The site on RsbU, a sigma B regulatory protein from Bacillaceae, posed a problem of holding on to loops. It was formed mostly by loop residues, with greasy side chains that needed covering set among backbone groups that needed hydrogen-bond partners.

Target sequence: MFGTLCAVDPSPHKFDKNDLELMQTLANFIANAIDLGQAYEIILAEEQRVKRELELAKKVQTSVLSEPIQLEKINIQAYYQSSESLSGDMYSWFEISPNKYGVILIDVMGHGVSAALISMSIRSLLKGLITSISEPIEVIKELNHHIFSLFNSTHQSTYATAIYMVIDTELKTIEYVNAGHPSGLLFLDQKTMKRMDEGSIILGIFPNLKVDKQLIHYNEPSTIMLYTDGLIELINPEINEAINRIENIIVSEPDNLQLIEEIKKKFVNGKTLKDDICLITVNVE

Starting minibinder, 84 residues: LDDLDKYDPLVLRSYLKIRNQSVEIELTLDDGIYSIRRTGYINGKEAEEQREILTKEEFLRGKEIVLNSEHFTVEINGNLVYKR

Predicted complex (target, then binder):
């Protein structure tokens, strides 16, 4: 009860039962309007609290992404620009052993907090897994088992795309698996543009996967670019046209730092993002 | 779409397409047997196929997933009765 509604008339017996019913109806309406206004203010304050929590979660999500590698034989850089939502995109790289590096880009399909939590779960799995398993087929099969098991524990399907590669700078090899991810791009030996499409079907739907890998040998400096759908969608609705434009930029500007800046200049700067943009560039010598 | 469980034969299919890949999940109740068939295609060619007999509980979980998917169909007694 917020208060009372009162009517006053100095004349005796001025009010009858109909007046009382009207006053009661009016008082109830006013009380309901006040309740609605107070509920709206509570909802608005809670909405702002949730928004702040999501912004903090986003900062945590981005804080665990890998730092650049700048070495004589290999240079690994990434560009990540977030939209206002949490992302299912995740990248990581790590030194497996001297001269040997693992690089992965994962896109968990779906939206919001669910996709982000699943991607962080995958990151935790990768950190534990990489201490003992780094071979591309084995890594992809383990990721698939993890994501598939999440399907059994929820009433919603969970799936992801991934591209994982191992670069050996002593043997000068790249071996990779692409599991339903956009084509990795390789400018091999400063000469040949290749698409990295070998691998498997998308992760998380089939309990066991047939996984193929490709081994590529380089002899001269080479450039690799991995990316998620957010970049492609920004460039062109026709996927092959978007990829062709990226390939042309790689050929003309294979240095990975300048490549990132050229992509930002041509496609990203001055635009409002609809999705997160995630890309990895690798130079190998 | 409520009470679908009383129909036998019943077939539920969901469809997913991502770039050059597609996946079909088919849940079947036929003559009291619950089953699932998962088929994956890369560039239009079958790359994965898996079949499994399910318990009723497993089928009901799969049914809920299919009915919540973006694209699915329902067949009752061999007749298409719903498509999204």
């Amino acid at each position: 009860m917020f208060g009372t509604l009162c009517a006053v008339d100095p004349s005796p017996h001025k009010f009858d039962k109909n007046d009382l019913e009207l006053m009661q109806t009016l008082a109830n309406f006013i009380a309901n309007a006040i309740d609605l206004g107070q509920a709206y203010e509570i909802i608005l304050a809670e909405e702002q609290r949730v928004k702040r929590e999501l912004e903090l979660a986003k900062k945590v999500q981005t804080s665990v992404l890998s730092e650049p590698i700048q070495l004589e034989k290999i240079n690994i850089q990434a560009y990540y620009q977030s939209s206002e939502s949490l992302s299912g995109d995740m990248y990581s790289w790590f030194e497996i052993s001297p001269n040997k590096y693992g690089v992965i880009l994962i896109d968990v399909m779906g939206h919001g907090v669910s996709a982000a939590l699943i991607s962080m779960s995958i990151r935790s799995l990768l950190k534990g897994l990489i201490t003992s398993i780094s071979e591309p087929i084995e890594v992809i099969k383990e990721l698939n088992h993890h994501i598939f098991s999440l399907f059994n524990s929820t009433h919603q399907s969970t799936y992801a795309t991934a591209i994982y590669m191992v670069i050996d700078t002593e043997l000068k090899t790249i071996e990779y698996v692409n599991a339903g991810h956009p084509s990795g791009l390789l400018f091999l030996d400063q000469k040949t543009m290749k698409r990295m499409d070998e691998g498997s079907i998308i992760l998380g739907i089939f309990p066991n996967l047939k996984v193929d890998k490709q081994l590529i040998h380089y002899n001269e400096p080479s450039t690799i670019m991995l990316y998620t759908d957010g970049l492609i969608e920004l460039i062109n609705p026709e996927i092959n046209e978007a990829i062709n434009r990226i390939e042309n930029i790689i050929v003309s500007e294979p240095d990975n730092l300048q490549l990132i800046e050229e992509i930002k200049k041509k496609f990203v700067n001055g635009k409002t993002l609809k999705d997160d943009i995630c890309l990895i560039t690798v130079n190998v010598e | 779409l409520d009470d679908l469980d009383k129909y036998d034969p019943l077939v539920l299919r969901s469809y997913l397409k991502i770039r050059n890949q597609s996946v079909e999940i088919e849940l079947t109740l036929d003559d009291g047997i619950y089953s699932i068939r998962r088929t994956g295609y890369i560039n239009g060619k079958e790359a994965e196929e898996q079949r499994e007999i399910l318990t009723k509980e497993e089928f009901l979980r799969g049914k809920e997933i299919v009915l919540n998917s973006e694209h699915f169909t329902v067949e009752i007694n061999g007749n298409l009765v719903y498509k999204r």

All structures were computed, and every effect on binding was judged from a predicted interface rather than measured.

## Variant 1: V23I

The binder's V23, on strand 2, lay against target I201, I202, I205 and F206. With isoleucine there, predicted binding was unchanged. I23 met the same residues, so the extra carbon apparently added little. The starting design remained the running best.

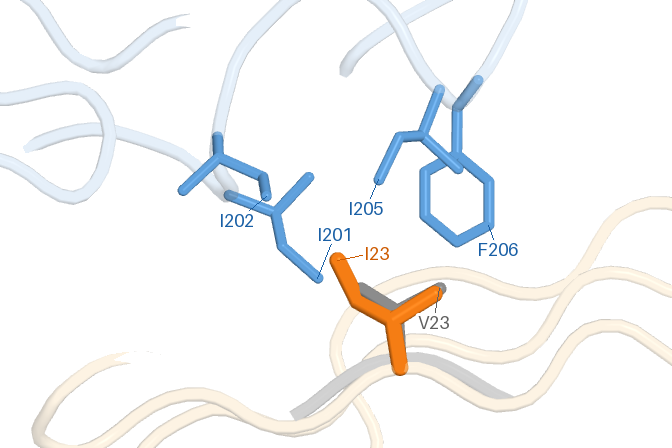
V23I beside target I201, I202, I205 and F206, with the old side chain gray, the new one orange and target residues blue. In every panel, a dashed line is a polar contact in that particular model; the text follows the consensus of the predictions, so the two can differ.

## Variant 2: Q21L, S22D, V23I, I53E

On strand 2, binder Q21 hydrogen-bonded to the backbone of target S200 and I202 and touched I201. Binder S22 grazed I201, V23 sat as before, and I53, on strand 4, had no steady contact. With all four swapped, predicted binding was sharply reduced, and no reliable pose emerged. Losing the glutamine's amide was a plausible cause, though it was not isolated here.

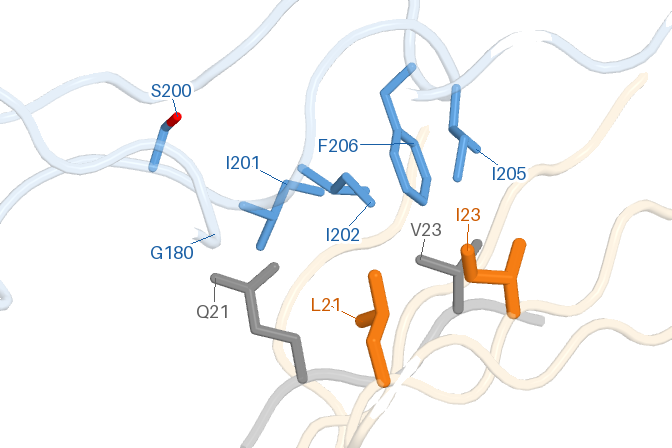
Q21L and V23I, with target G180, S200, I201, I202, I205 and F206.

## Variant 3: E48D

Binder E48, on strand 4, lay along target I201, F206, L209 and K210 and hydrogen-bonded to the K210 backbone. Shortening it to aspartate left predicted binding about the same. D48 reached only F206, while binder I25 gained target I205 and binder Q50 lost P207. The hydrogen bond seemed dispensable, but the swap was not kept.

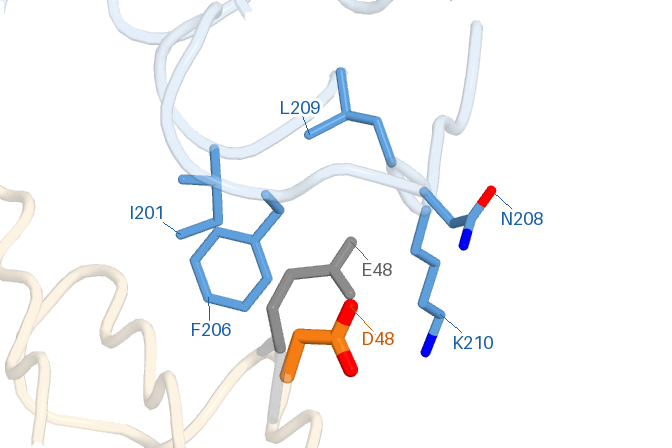
E48D, with target I201, F206, N208, L209 and K210.

## Variant 4: L29K

Binder L29, on strand 2, had no consistent target contact. Lysine left predicted binding unchanged and was not retained. It also stayed clear of the target, probably explaining why the new charge mattered so little.

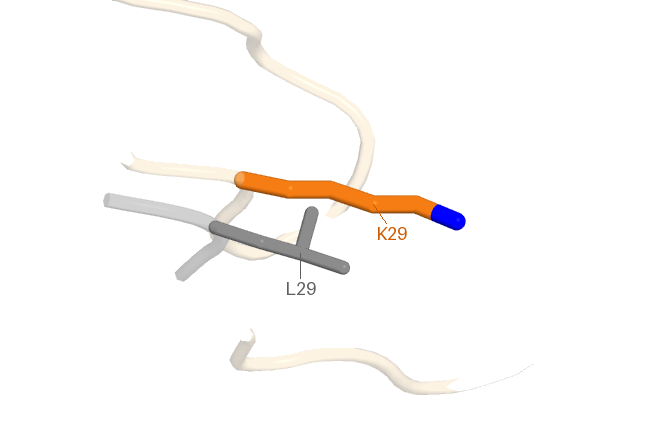
L29K, with no target residue close enough to draw.

## Variant 5: E49V

Binder E49, on strand 4, only brushed target F206. The valine variant was expected to bind about as well as the running best, which stayed in place. V49 made no steady contact, suggesting that this position contributed little.

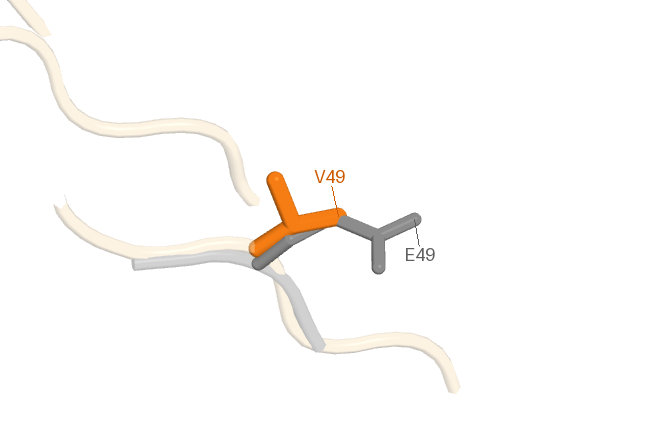
E49V, with no target residue near enough to show.

## Variant 6: V66Y

Binder V66, in helix 2, made no lasting contact with the target. Tyrosine improved predicted binding, and this variant became the running best. Y66 had no steady contact either, but binder S69 gained a hydrogen bond to target S157. The larger ring may have acted indirectly, by adjusting how the end of the helix sat.

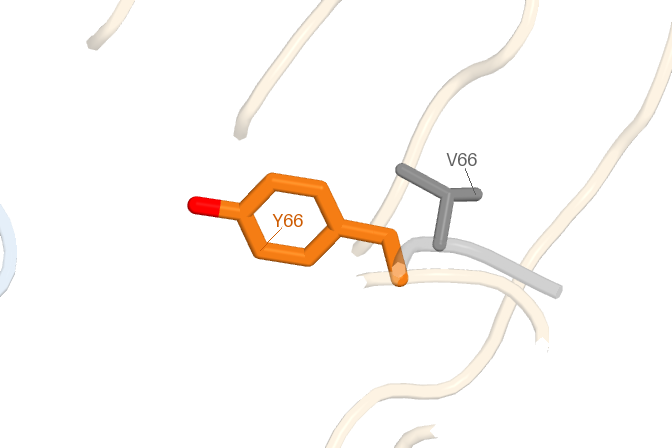
V66Y, with no target residue within drawing range.

## Variant 7: V23I

Isoleucine again replaced binder V23 against target I201, I202, I205 and F206, now alongside Y66. This time predicted binding was reduced, and the swap was set aside. I23 kept those partners and binder R61 gained target N152, so the contacts did not explain the decline.

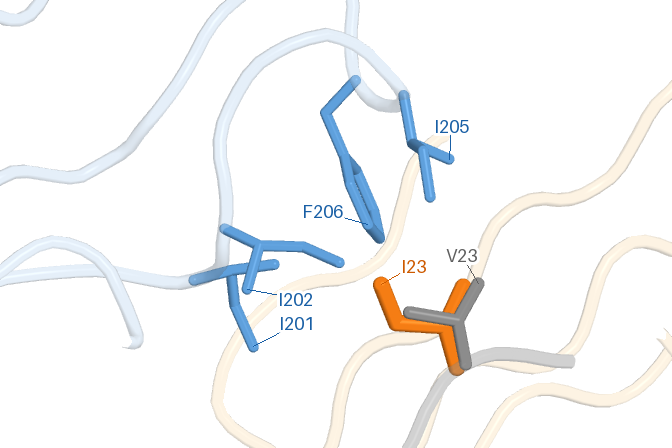
V23I among target I201, I202, I205 and F206.

## Variant 8: R38N

In the running best, binder R38 on strand 3 rested against target F206 and P207. The asparagine variant was expected to be a much weaker binder and could not be placed with confidence. Arginine's long side chain can cover nonpolar rings, and asparagine was probably too short to do so.

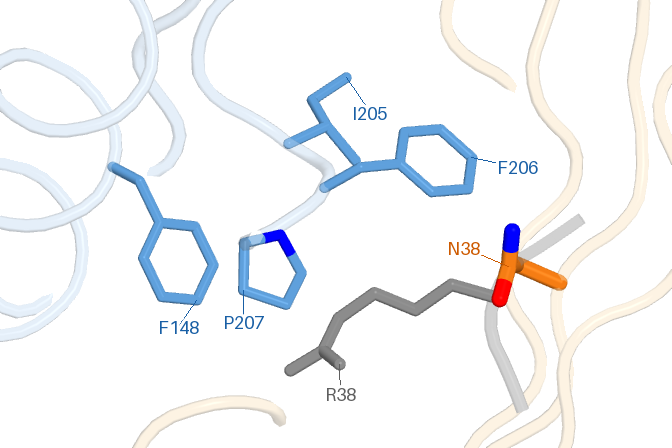
R38N laid onto the earlier design's pose, with target F148, I205, F206 and P207.

## Variant 9: G40R

Binder G40, on strand 3, made glancing contact with target I201 and F206. Arginine greatly reduced predicted binding and left the pose uncertain. Glycine's lack of a side chain probably gave those hydrophobic residues room, which a long, charged group would have crowded.

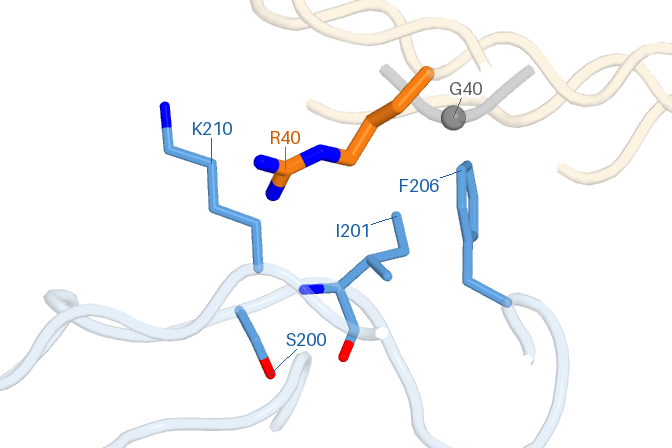
G40R, with target S200, I201, F206 and K210.

## Variant 10: L16V, R38A, T39N, E64L

Binder L16, on strand 1, touched target Y159, and R38 covered F206 and P207. Binder T39 on strand 3 skimmed F206, as E64 in helix 2 did H155. Together the swaps cut predicted binding steeply, and no dependable pose was found. Shortening R38 again fitted the result of variant 8, but the other swaps could have contributed.

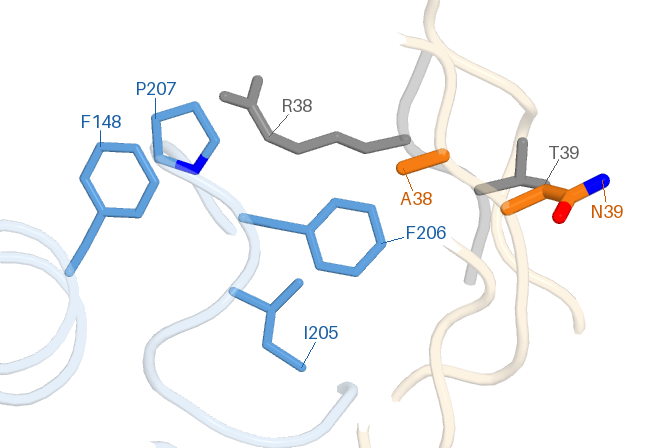
R38A and T39N laid onto the earlier design's pose, with target F148, I205, F206 and P207.

## Variant 11: Y41M, E48A, I65V, E70A

Binder Y41 on strand 3 grazed target I201, while E48 lay along I201, F206, L209 and K210, bonding to the K210 backbone. Binder I65 in helix 2 met H155 and S157, and loop residue E70 brushed H111. The combination was expected to be a weaker binder and was dropped.

M41 still grazed I201, A48 kept only F206, V65 met F151, Q156 and S157, and A70 had no steady partner. Binder R38 traded P207 for I205, and Q50 lost F206 and a hydrogen bond to the N208 backbone. A looser hold on this loop may have mattered, but no single swap could be blamed.

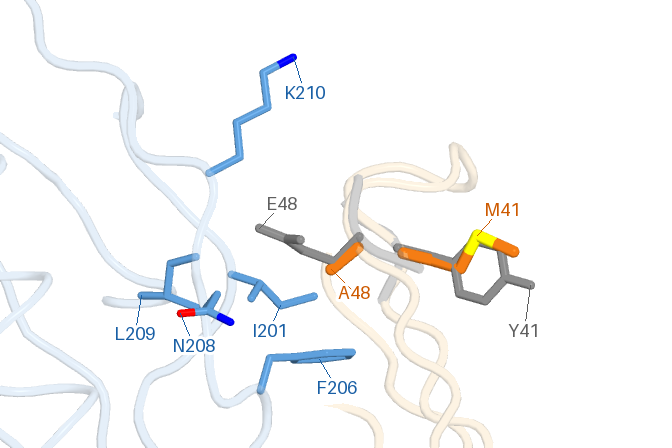
E48A and Y41M, with target I201, F206, N208, L209 and K210.

## Variant 12: Q21L

This swap alone replaced binder Q21, which touched target I201 and bonded to the backbone of S200 and I202. Predicted binding was greatly reduced. L21 touched G180 instead, binder V23 lost I202, and the bond from binder S69 to target S157 disappeared. Leucine's side chain cannot hydrogen-bond, so it probably removed an anchor, which could also account for variant 2.

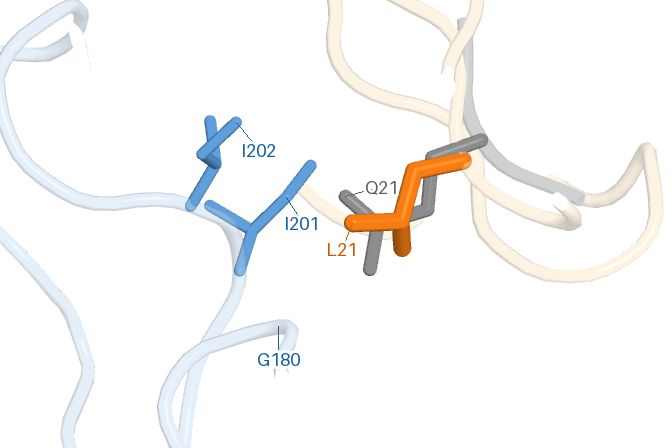
Q21L, with the old binder laid onto the new pose, beside target G180, I201 and I202.

## Variant 13: E48W

Tryptophan replaced binder E48, the neighbor of target I201, F206, L209 and K210. The result was expected to be a far weaker binder. W48 touched the same residues, but the bond to the K210 backbone was gone, as was that between binder S69 and target S157. Since aspartate had lost the K210 bond without penalty, added bulk or lost negative charge was the likelier cause.

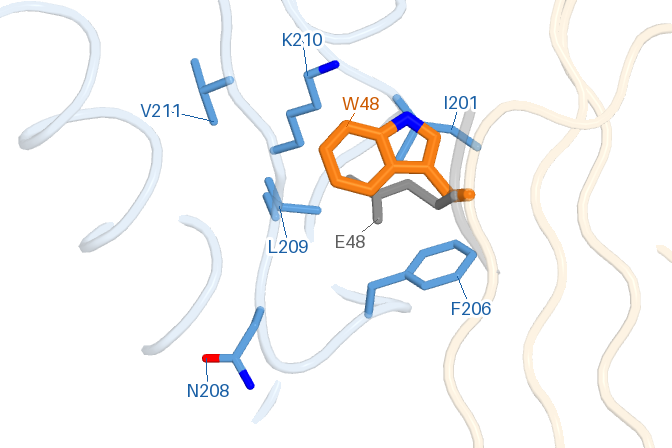
E48W, with target I201, F206, N208, L209, K210 and V211.

## Variant 14: V23I, L29K, Q50N, H71F

Binder V23 met target I201, I202, I205 and F206, while L29 had no steady partner. Binder Q50 on strand 4 touched F206 and P207 and bonded to the N208 backbone, and loop residue H71 leaned on Y159. Predicted binding improved, and all four swaps joined Y66 in the running best.

I23 lost I205, K29 remained out of contact, and N50 kept only P207. F71 spread across M109, G110 and Y159, a plausible hydrophobic gain. Neither V23I nor L29K had helped alone, which pointed toward H71F or Q50N without isolating either.

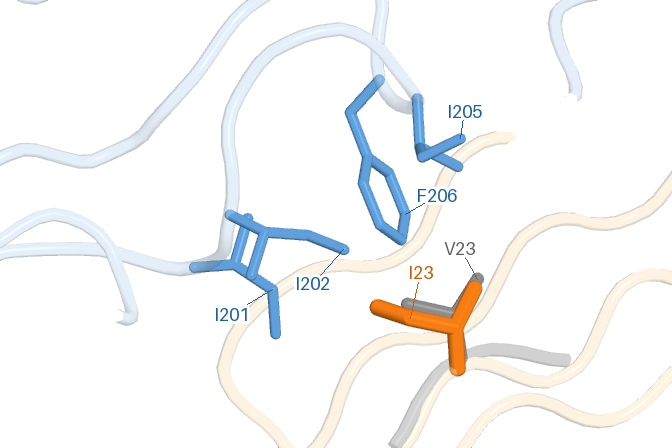
V23I, with target I201, I202, I205 and F206.

## Variant 15: I18F

Binder I18, on strand 1, rested on target Y159. Phenylalanine reduced predicted binding and was not adopted. F18 met I202 instead, binder I23 lost I202, and I23 and R38 both gained I205. Binder F71 lost M109 and G110, suggesting that the larger ring displaced neighboring contacts.

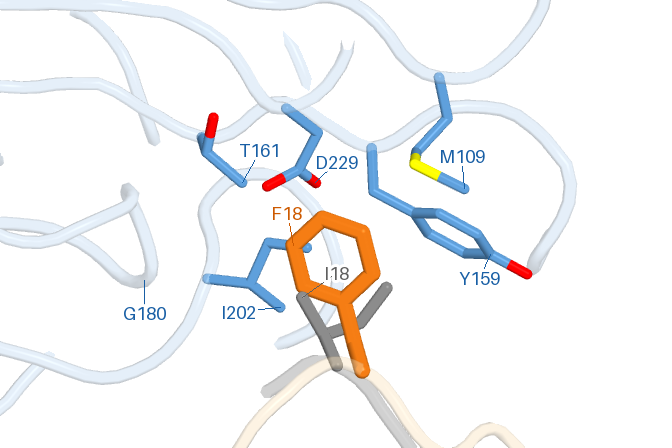
I18F, with target M109, Y159, T161, G180, I202 and D229.

## What the predictions favored

Variant 14 was the best design overall, carrying V23I, L29K, Q50N, V66Y and H71F. It had a confidently modelled interface and was expected to be a stronger binder than the starting design.

Final sequence: LDDLDKYDPLVLRSYLKIRNQSIEIELTKDDGIYSIRRTGYINGKEAEENREILTKEEFLRGKEIYLNSEFFTVEINGNLVYKR

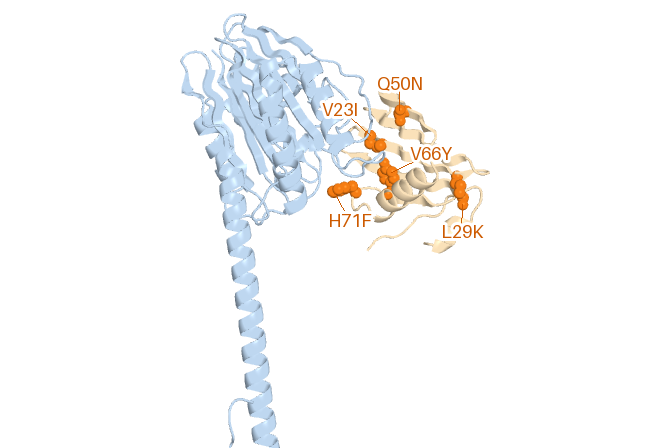
The final complex, with the target pale blue, the binder pale orange and side chains differing from the start as orange spheres.

The predictions favored a binder that gripped the target's S200 to K210 loop with both polar and nonpolar groups. Binder Q21 supplied an amide for the backbone, valine or isoleucine at 23 covered the hydrophobic side chains, and the long R38 lay over F206. Glycine suited position 40, and either acidic residue suited 48. Nearby, binder R19 formed a salt bridge with target D229 and a hydrogen bond to the G180 backbone, though it was never varied.

Around target Y159, the favored arrangement had aliphatic binder residues at 16 and 18 and an aromatic one at 71. Tyrosine was preferred to valine at 66, and in the final model it hydrogen-bonded to the backbone of target Q156. The changes to avoid, by these predictions, were removing the amide at 21, shortening 38, and introducing bulky side chains at 18, 40 or 48.